Researcher: The target is an ImmA/IrrE family metallo-endopeptidase from Bacteroidales: MFRAKTGINLSEPIGAKTLLRKLKITTMYRPLSENSYGISCKSKSGRMFMMVNSNSTRGRQHFTIAHELYHLFYDESPVPHMCRETISEVERNANLFASALLLPREGLLSMLSPKEVSNRDIDLSTILKMEQLFEVSRINLLVRLKECNLISKAQFEEIKSIPVKKSAMEYGYDLSLYNPGNEGVVISDFGEKARILFERGKISEGHYLELLNLISDYHEEN

The starting design is an 86-residue minibinder: MSKRKGRKLTPEELEQEQINEEFAFELKYGIPDLEEDSIEEKIDFAEFILSINEAFKNLGVPLSKKFIKKVKKTLKKLKKEQKKRK

Modelled complex:
Amino acid sequence: MFRAKTGINLSEPIGAKTLLRKLKITTMYRPLSENSYGISCKSKSGRMFMMVNSNSTRGRQHFTIAHELYHLFYDESPVPHMCRETISEVERNANLFASALLLPREGLLSMLSPKEVSNRDIDLSTILKMEQLFEVSRINLLVRLKECNLISKAQFEEIKSIPVKKSAMEYGYDLSLYNPGNEGVVISDFGEKARILFERGKISEGHYLELLNLISDYHEEN
Amino acid sequence: MSKRKGRKLTPEELEQEQINEEFAFELKYGIPDLEEDSIEEKIDFAEFILSINEAFKNLGVPLSKKFIKKVKKTLKKLKKEQKKRK
């Protein structure tokens, strides 16, 4: 349905938090059990809410957000959705959507040398650069690369066997992508709404400043 | 801030306070463009909060009971007002 389509550029990396704000999806991060990745809800009037498991690595959190976007915009189910490990056809379509959304073919191609393309054999240094740029897990990247016919099955298995966090550390990358994070973070347009009501005289300056102080406590560096 | 002995709140406690305040604010003033919501839209949002809480209970992370009581009270008031306008 074209109603769910946004004006976002799908050929470039997506900042998950920026996307959630643009789509006006109130999002919270909360520790959940290891077999629960996230939940999404949509009201009858189109209000949208998401919860993301903060115990997941940041790369997994990013994929979960994209996966839940499928359910919010393309899934006809009217009830809250829980992301689980069990795979149904709807869940498979959500994974395909998330993979293509976060990892556009043209974006991946633009990072490959002619030799890498012709050999279908991508250097580990390029793999690390891709997962860092697109903010995805190694396995999600490998699945997408194979889906796009950019690596061989043999290379898929070879790279899959490489320790993820260790290899990233050896190339000097920040490791935050491979660790949990965002506990206590709330994504919303609340600051904008509070400012507008203050300017319209609907809330006092003191009330507005209290709201700003509450919001500022969730800001994360990195 | 917290009614506890002035201790620093955990990230989860801060998150809960922010979510409660955002939902209460939106229930009172409306969304998304800050035009006044119709009574039907306010009812829909109150019911949405309650449905979110049912999902949260299933995950073991319910919204605060105090906040949910306030939402239910507001919903009951809104439904009474809606009947008057019929």

How does it sit?

Modeller: Its first helix runs from target R30 and V186 to a nonpolar patch around F190, L197 and L211. Its second helix covers the target strands bearing C41, F49 and M51. All structures and binding changes described here are computational predictions, not observations. Each design is compared with the reference, the best so far.

Researcher: What does F56L do in the second helix?

Modeller: It gives a predicted gain and becomes the reference. Leucine keeps target F49 and M51 but gives up M28, while binder P32 replaces L34 against target I196 and R200. The smaller side chain may fit the strands more comfortably.

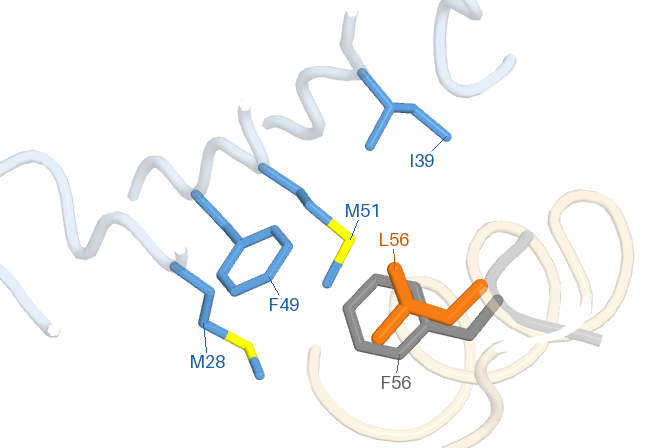
F56L, with the old side chain gray, the new one orange, and target M28, I39, F49 and M51 blue. These views use one predicted model apiece and draw its polar contacts as dashes; the description keeps to bonds found in a majority of the models.

Researcher: And A55F next door?

Modeller: The predicted loss is large. Alanine touches target P80, and phenylalanine adds I39 and M82, but binder L56 loses target F49 and binder L59 loses target L32. The rigid ring may unseat its neighbours.

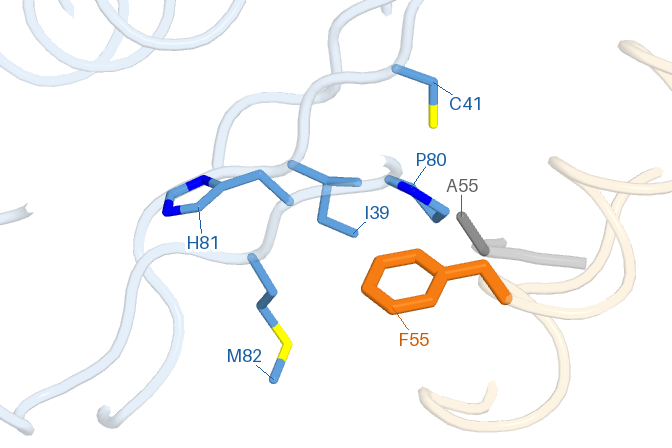
A55F beside target I39, P80 and M82.

Researcher: What about E12L in the first helix?

Modeller: It is predicted to stabilize the complex and is kept. Glutamate lies against target R30 but close to the similarly charged E183. Leucine contacts both, plus target P31, and its backbone hydrogen-bonds to R30. Relief of repulsion and added packing may both help.

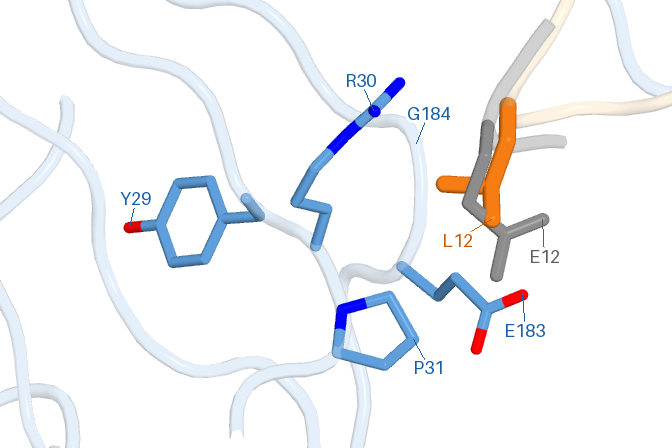
E12L with target R30, P31 and E183.

Researcher: How do P11I, E15Q and F25L fare together in that helix?

Modeller: This design is superior by the score, so all three carry forward. Q15 gives up glutamate's salt bridge to target R30 but hydrogen-bonds to the target backbone at V185 as well as Y29, which suits an amide able to donate and accept. I11 rests more fully on target G184, and L25 keeps the ring's partners, target F190, L197 and L211. No single substitution can be credited.

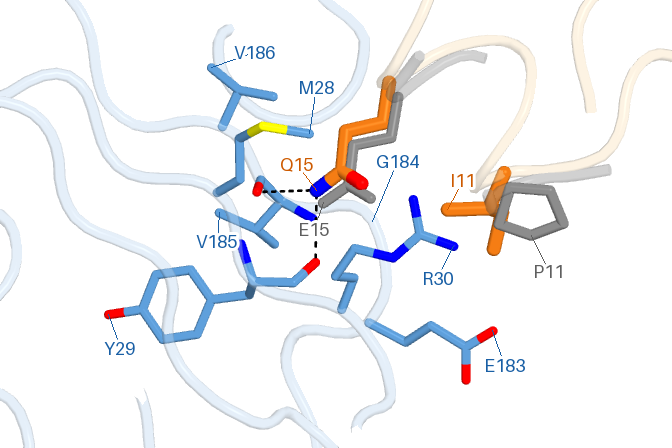
E15Q and P11I near target Y29, R30, G184 and V185.

Researcher: And L12E, Q18L and E26D, also in the first helix?

Modeller: The predicted effect is neutral, and the reference stays. L18 adds target L214 and Y218. E12 pairs with target R30 but again lies near E183, while the shorter D26 keeps the salt bridge to target K193 and loses the one to R47. Benefits and costs may cancel.

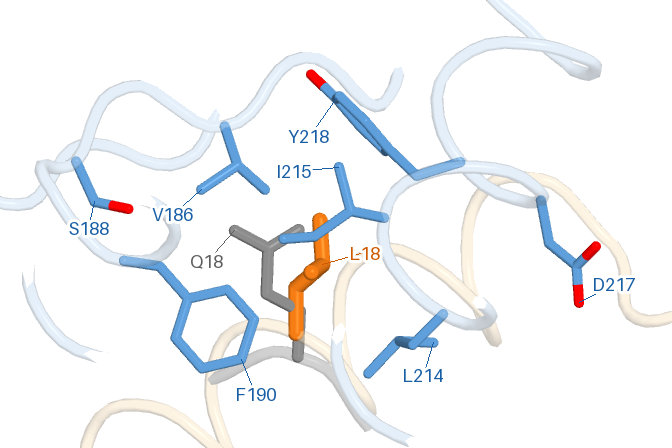
Q18L among target V186, F190, L214 and Y218.

Researcher: What happens with E21P?

Modeller: It is predicted to destabilize the complex greatly. Proline trades target L211 for F190, and binder I11 and L12 lose their target contacts. Lacking a backbone amide hydrogen, proline probably distorts the first helix.

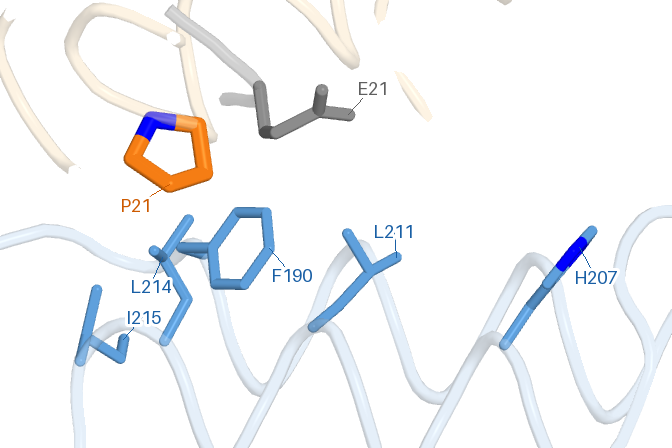
E21P facing target F190, L211 and L214.

Researcher: What of Q15D, P32D and F48L, spanning both helices and the loop between?

Modeller: They are far inferior by the score. D15 forms a salt bridge with target R30 but loses the hydrogen bonds to the target backbone. D32 leaves target K193, and L48 no longer reaches target M48 or F49. Any of these could contribute.

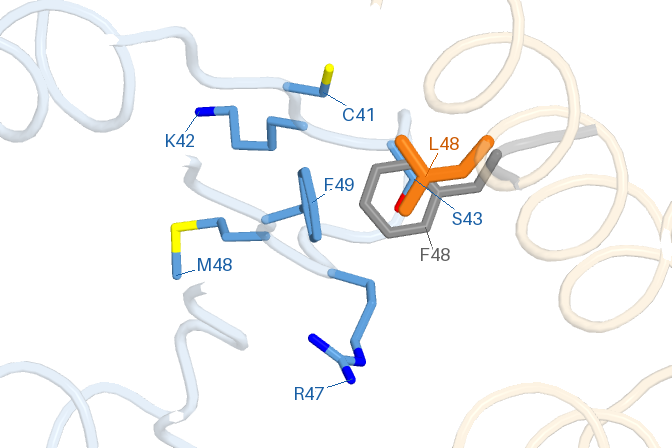
F48L against target C41, R47, M48 and F49.

Researcher: And R4I, L12Y and I19E, toward the amino terminus?

Modeller: The predicted effect is strongly negative. Binder position 4 has no lasting contact either way, and Y12 exchanges target R30 for E183. E19 leaves target V186 and pairs with R30, while binder Q15 loses its bonds to the target backbone. A charge beside nonpolar target M28 may be costly, though it is not tested alone.

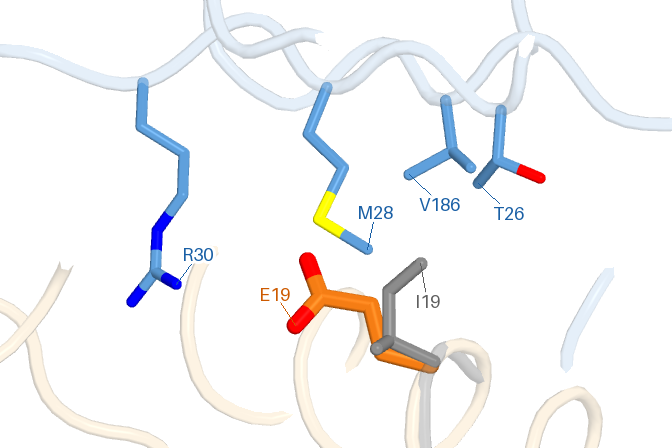
I19E with target M28, R30 and V186.

Researcher: How about R4M, E22S and D44E?

Modeller: There is no clear predicted gain or loss. M4 stays free of the target. In the first helix, S22 hydrogen-bonds to target K193 in place of a salt bridge, losing S188 but escaping the nearby charge of D189. In the second, E44 adds contact with target K44, without net benefit to the design.

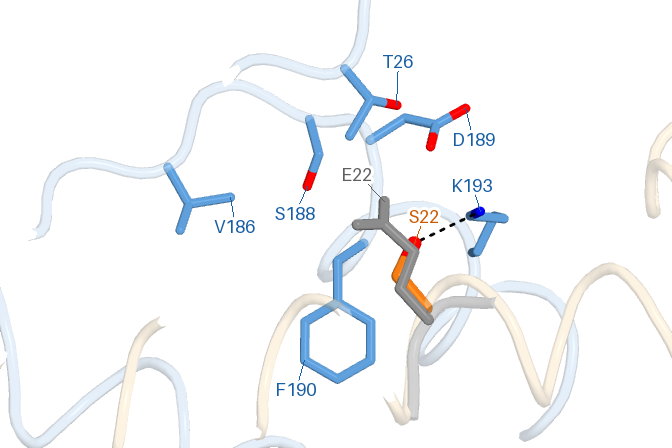
E22S near target S188, D189, F190 and K193.

Researcher: What do F48L, A55S and L59I do in the second helix?

Modeller: They bring a predicted loss. S55 only grazes the target, and I59 adds target M82. L48 again loses target M48 and F49, making the missing ring a plausible but unproven cause.

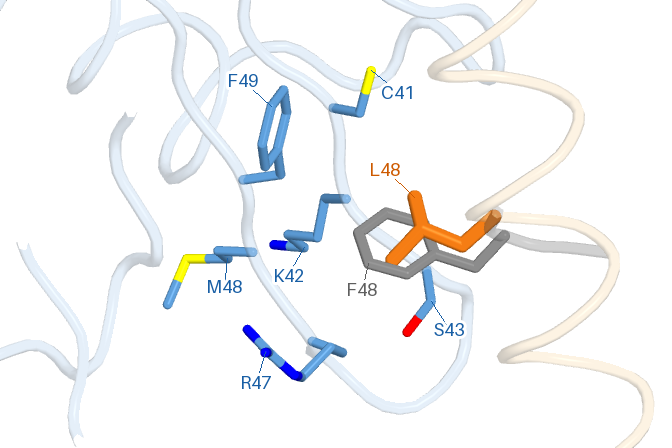
F48L alongside target C41, S43, M48 and F49.

Researcher: And I52W alone, in the same helix?

Modeller: It is inferior by the score. Tryptophan keeps target C41 and F49 and adds I39 and S40, but binder F48 loses target R47, and binder D44 loses a hydrogen bond to target S45. The bulk may shift the helix.

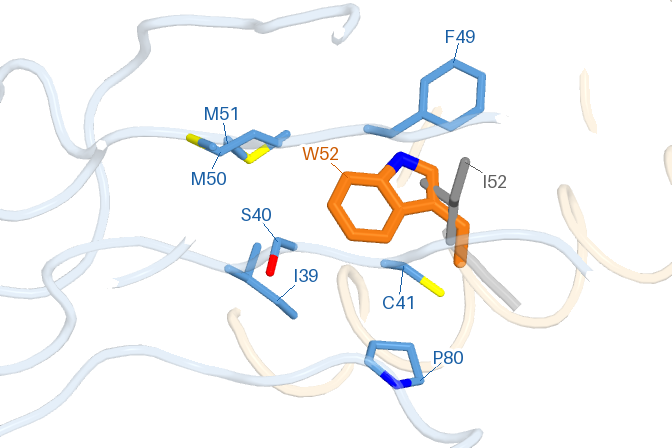
I52W over target I39, S40, C41 and F49.

Researcher: What does F48E do?

Modeller: It causes a large predicted loss. The ring spans target C41 to S43 and R47 to F49, whereas glutamate holds only S43 and R47. Its hydrogen bond and salt bridge apparently cannot replace that broad packing.

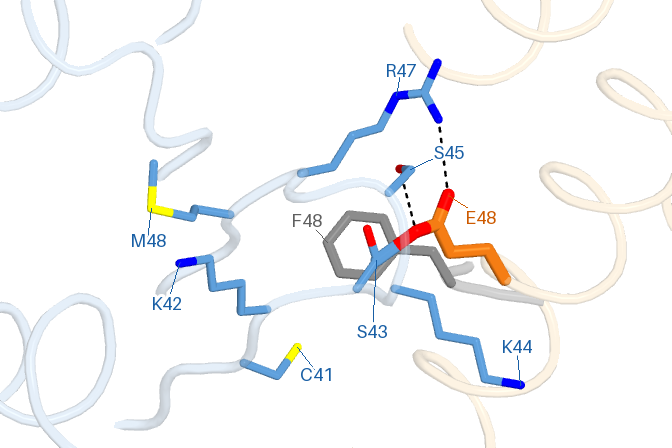
F48E with target C41, S43, R47 and M48.

Researcher: And A55E?

Modeller: Predicted stability is about unchanged. Alanine only brushes target I39 and C41, and glutamate settles against C41. This site may be open enough for a flexible, charged side chain.

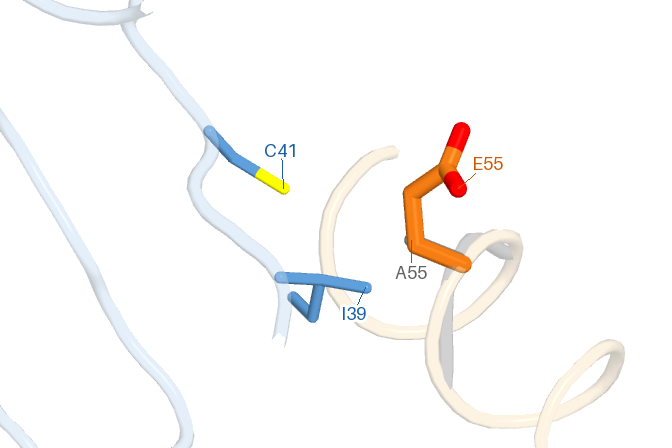
A55E beside target I39 and C41.

Researcher: What about Q18I, E35D and A55M?

Modeller: The design is level with the reference by the score. I18 trades target V186 for L214 and Y218, loop position 35 stays off the target, and M55 lies against target I39 and C41. Binder I19 and L25 lose some packing, perhaps offsetting the additions.

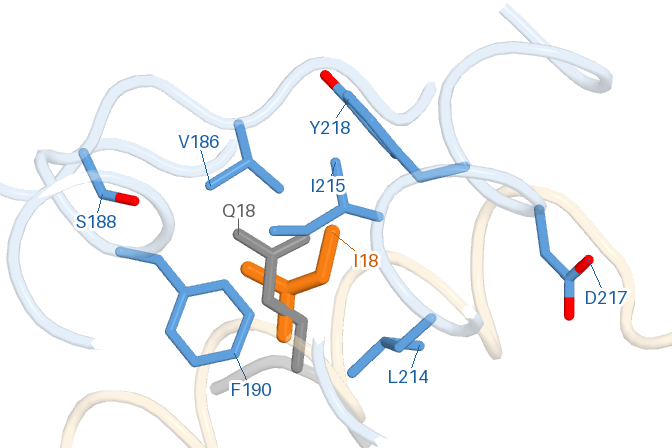
Q18I among target V186, F190, L214 and Y218.

Researcher: How does E47D fare in the second helix?

Modeller: Its predicted effect is negligible. Glutamate skims target K44 and aspartate makes no lasting contact, so little seems to be at stake.

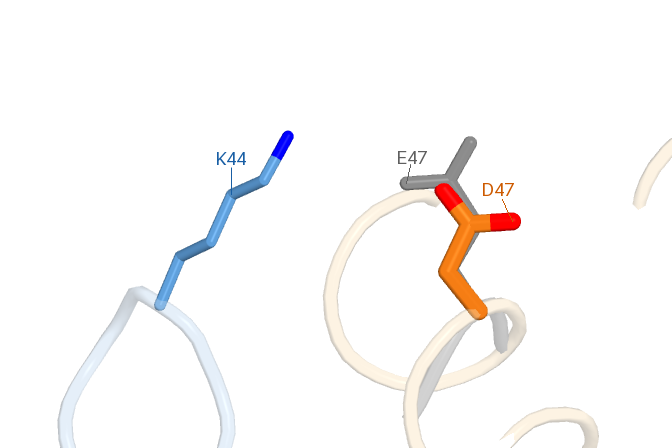
E47D near target K44.

Researcher: And E22D, with P32T and D33E in the loop?

Modeller: They are predicted to leave stability about the same. D22 preserves glutamate's interactions, including those with target S188 and K193. T32 loses target K193, while the backbone of E33 gains a hydrogen bond to target R200, possibly an even exchange.

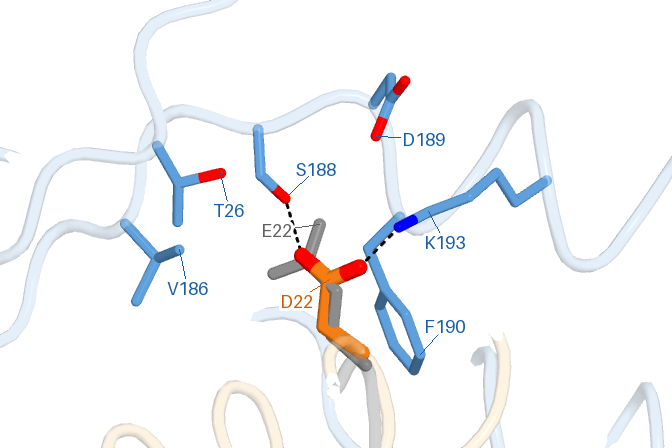
E22D with target S188, D189, F190 and K193.

Researcher: What does L56V do?

Modeller: It is neither superior nor inferior by the score. Valine keeps target M51 but loses I39 and F49. The contacts do not explain why that is tolerated.

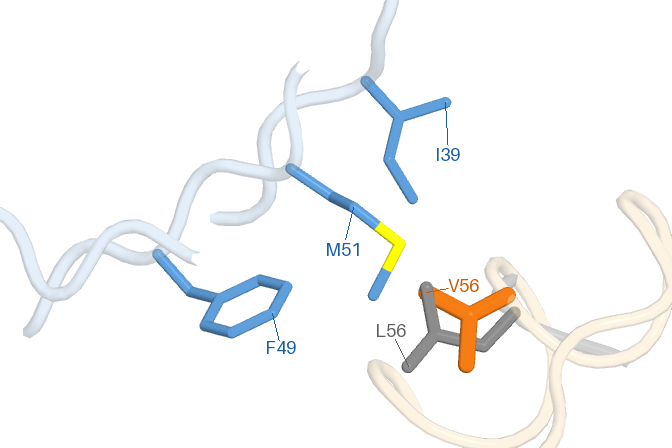
L56V beside target I39, F49 and M51.

Researcher: Which design is best overall?

Modeller: The one carrying P11I, E12L, E15Q, F25L and F56L, a large predicted gain over the start: MSKRKGRKLTILELQQEQINEEFALELKYGIPDLEEDSIEEKIDFAEFILSINEALKNLGVPLSKKFIKKVKKTLKKLKKEQKKRK

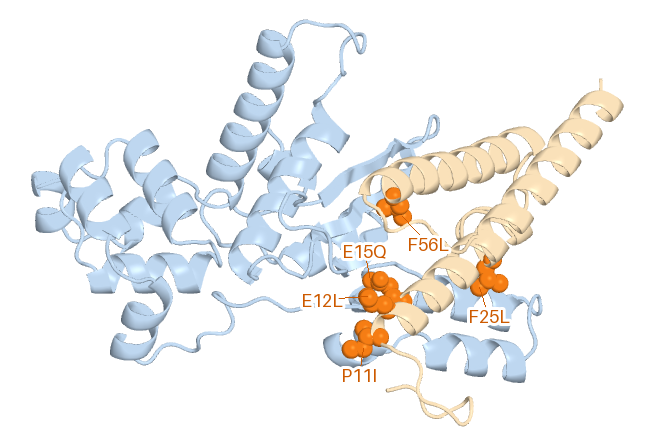
The final complex, with the target pale blue, the binder pale orange and the changed side chains as orange spheres.

Researcher: What does this target want from a binder?

Modeller: The predictions favor two helices with well-fitted nonpolar side chains. On the first, they favor leucine over glutamate at 12, beside target R30 and P31. The best design also has an amide at 15 for the target backbone, and nonpolar residues at 19 for target M28 and V186 and at 25 for the F190 patch, though these are varied only in combinations. Its acids at 22 and 26 pair with target K193, but 22 appears tolerant.

On the second helix, the predictions favor phenylalanine at 48 across the target strands, isoleucine at 52 against target C41 and F49, and leucine or valine at 56 on target M51. They disfavor proline at 21, glutamate at 48 and possibly 19, and large rings at 52 or 55, where new contacts come at the expense of existing ones.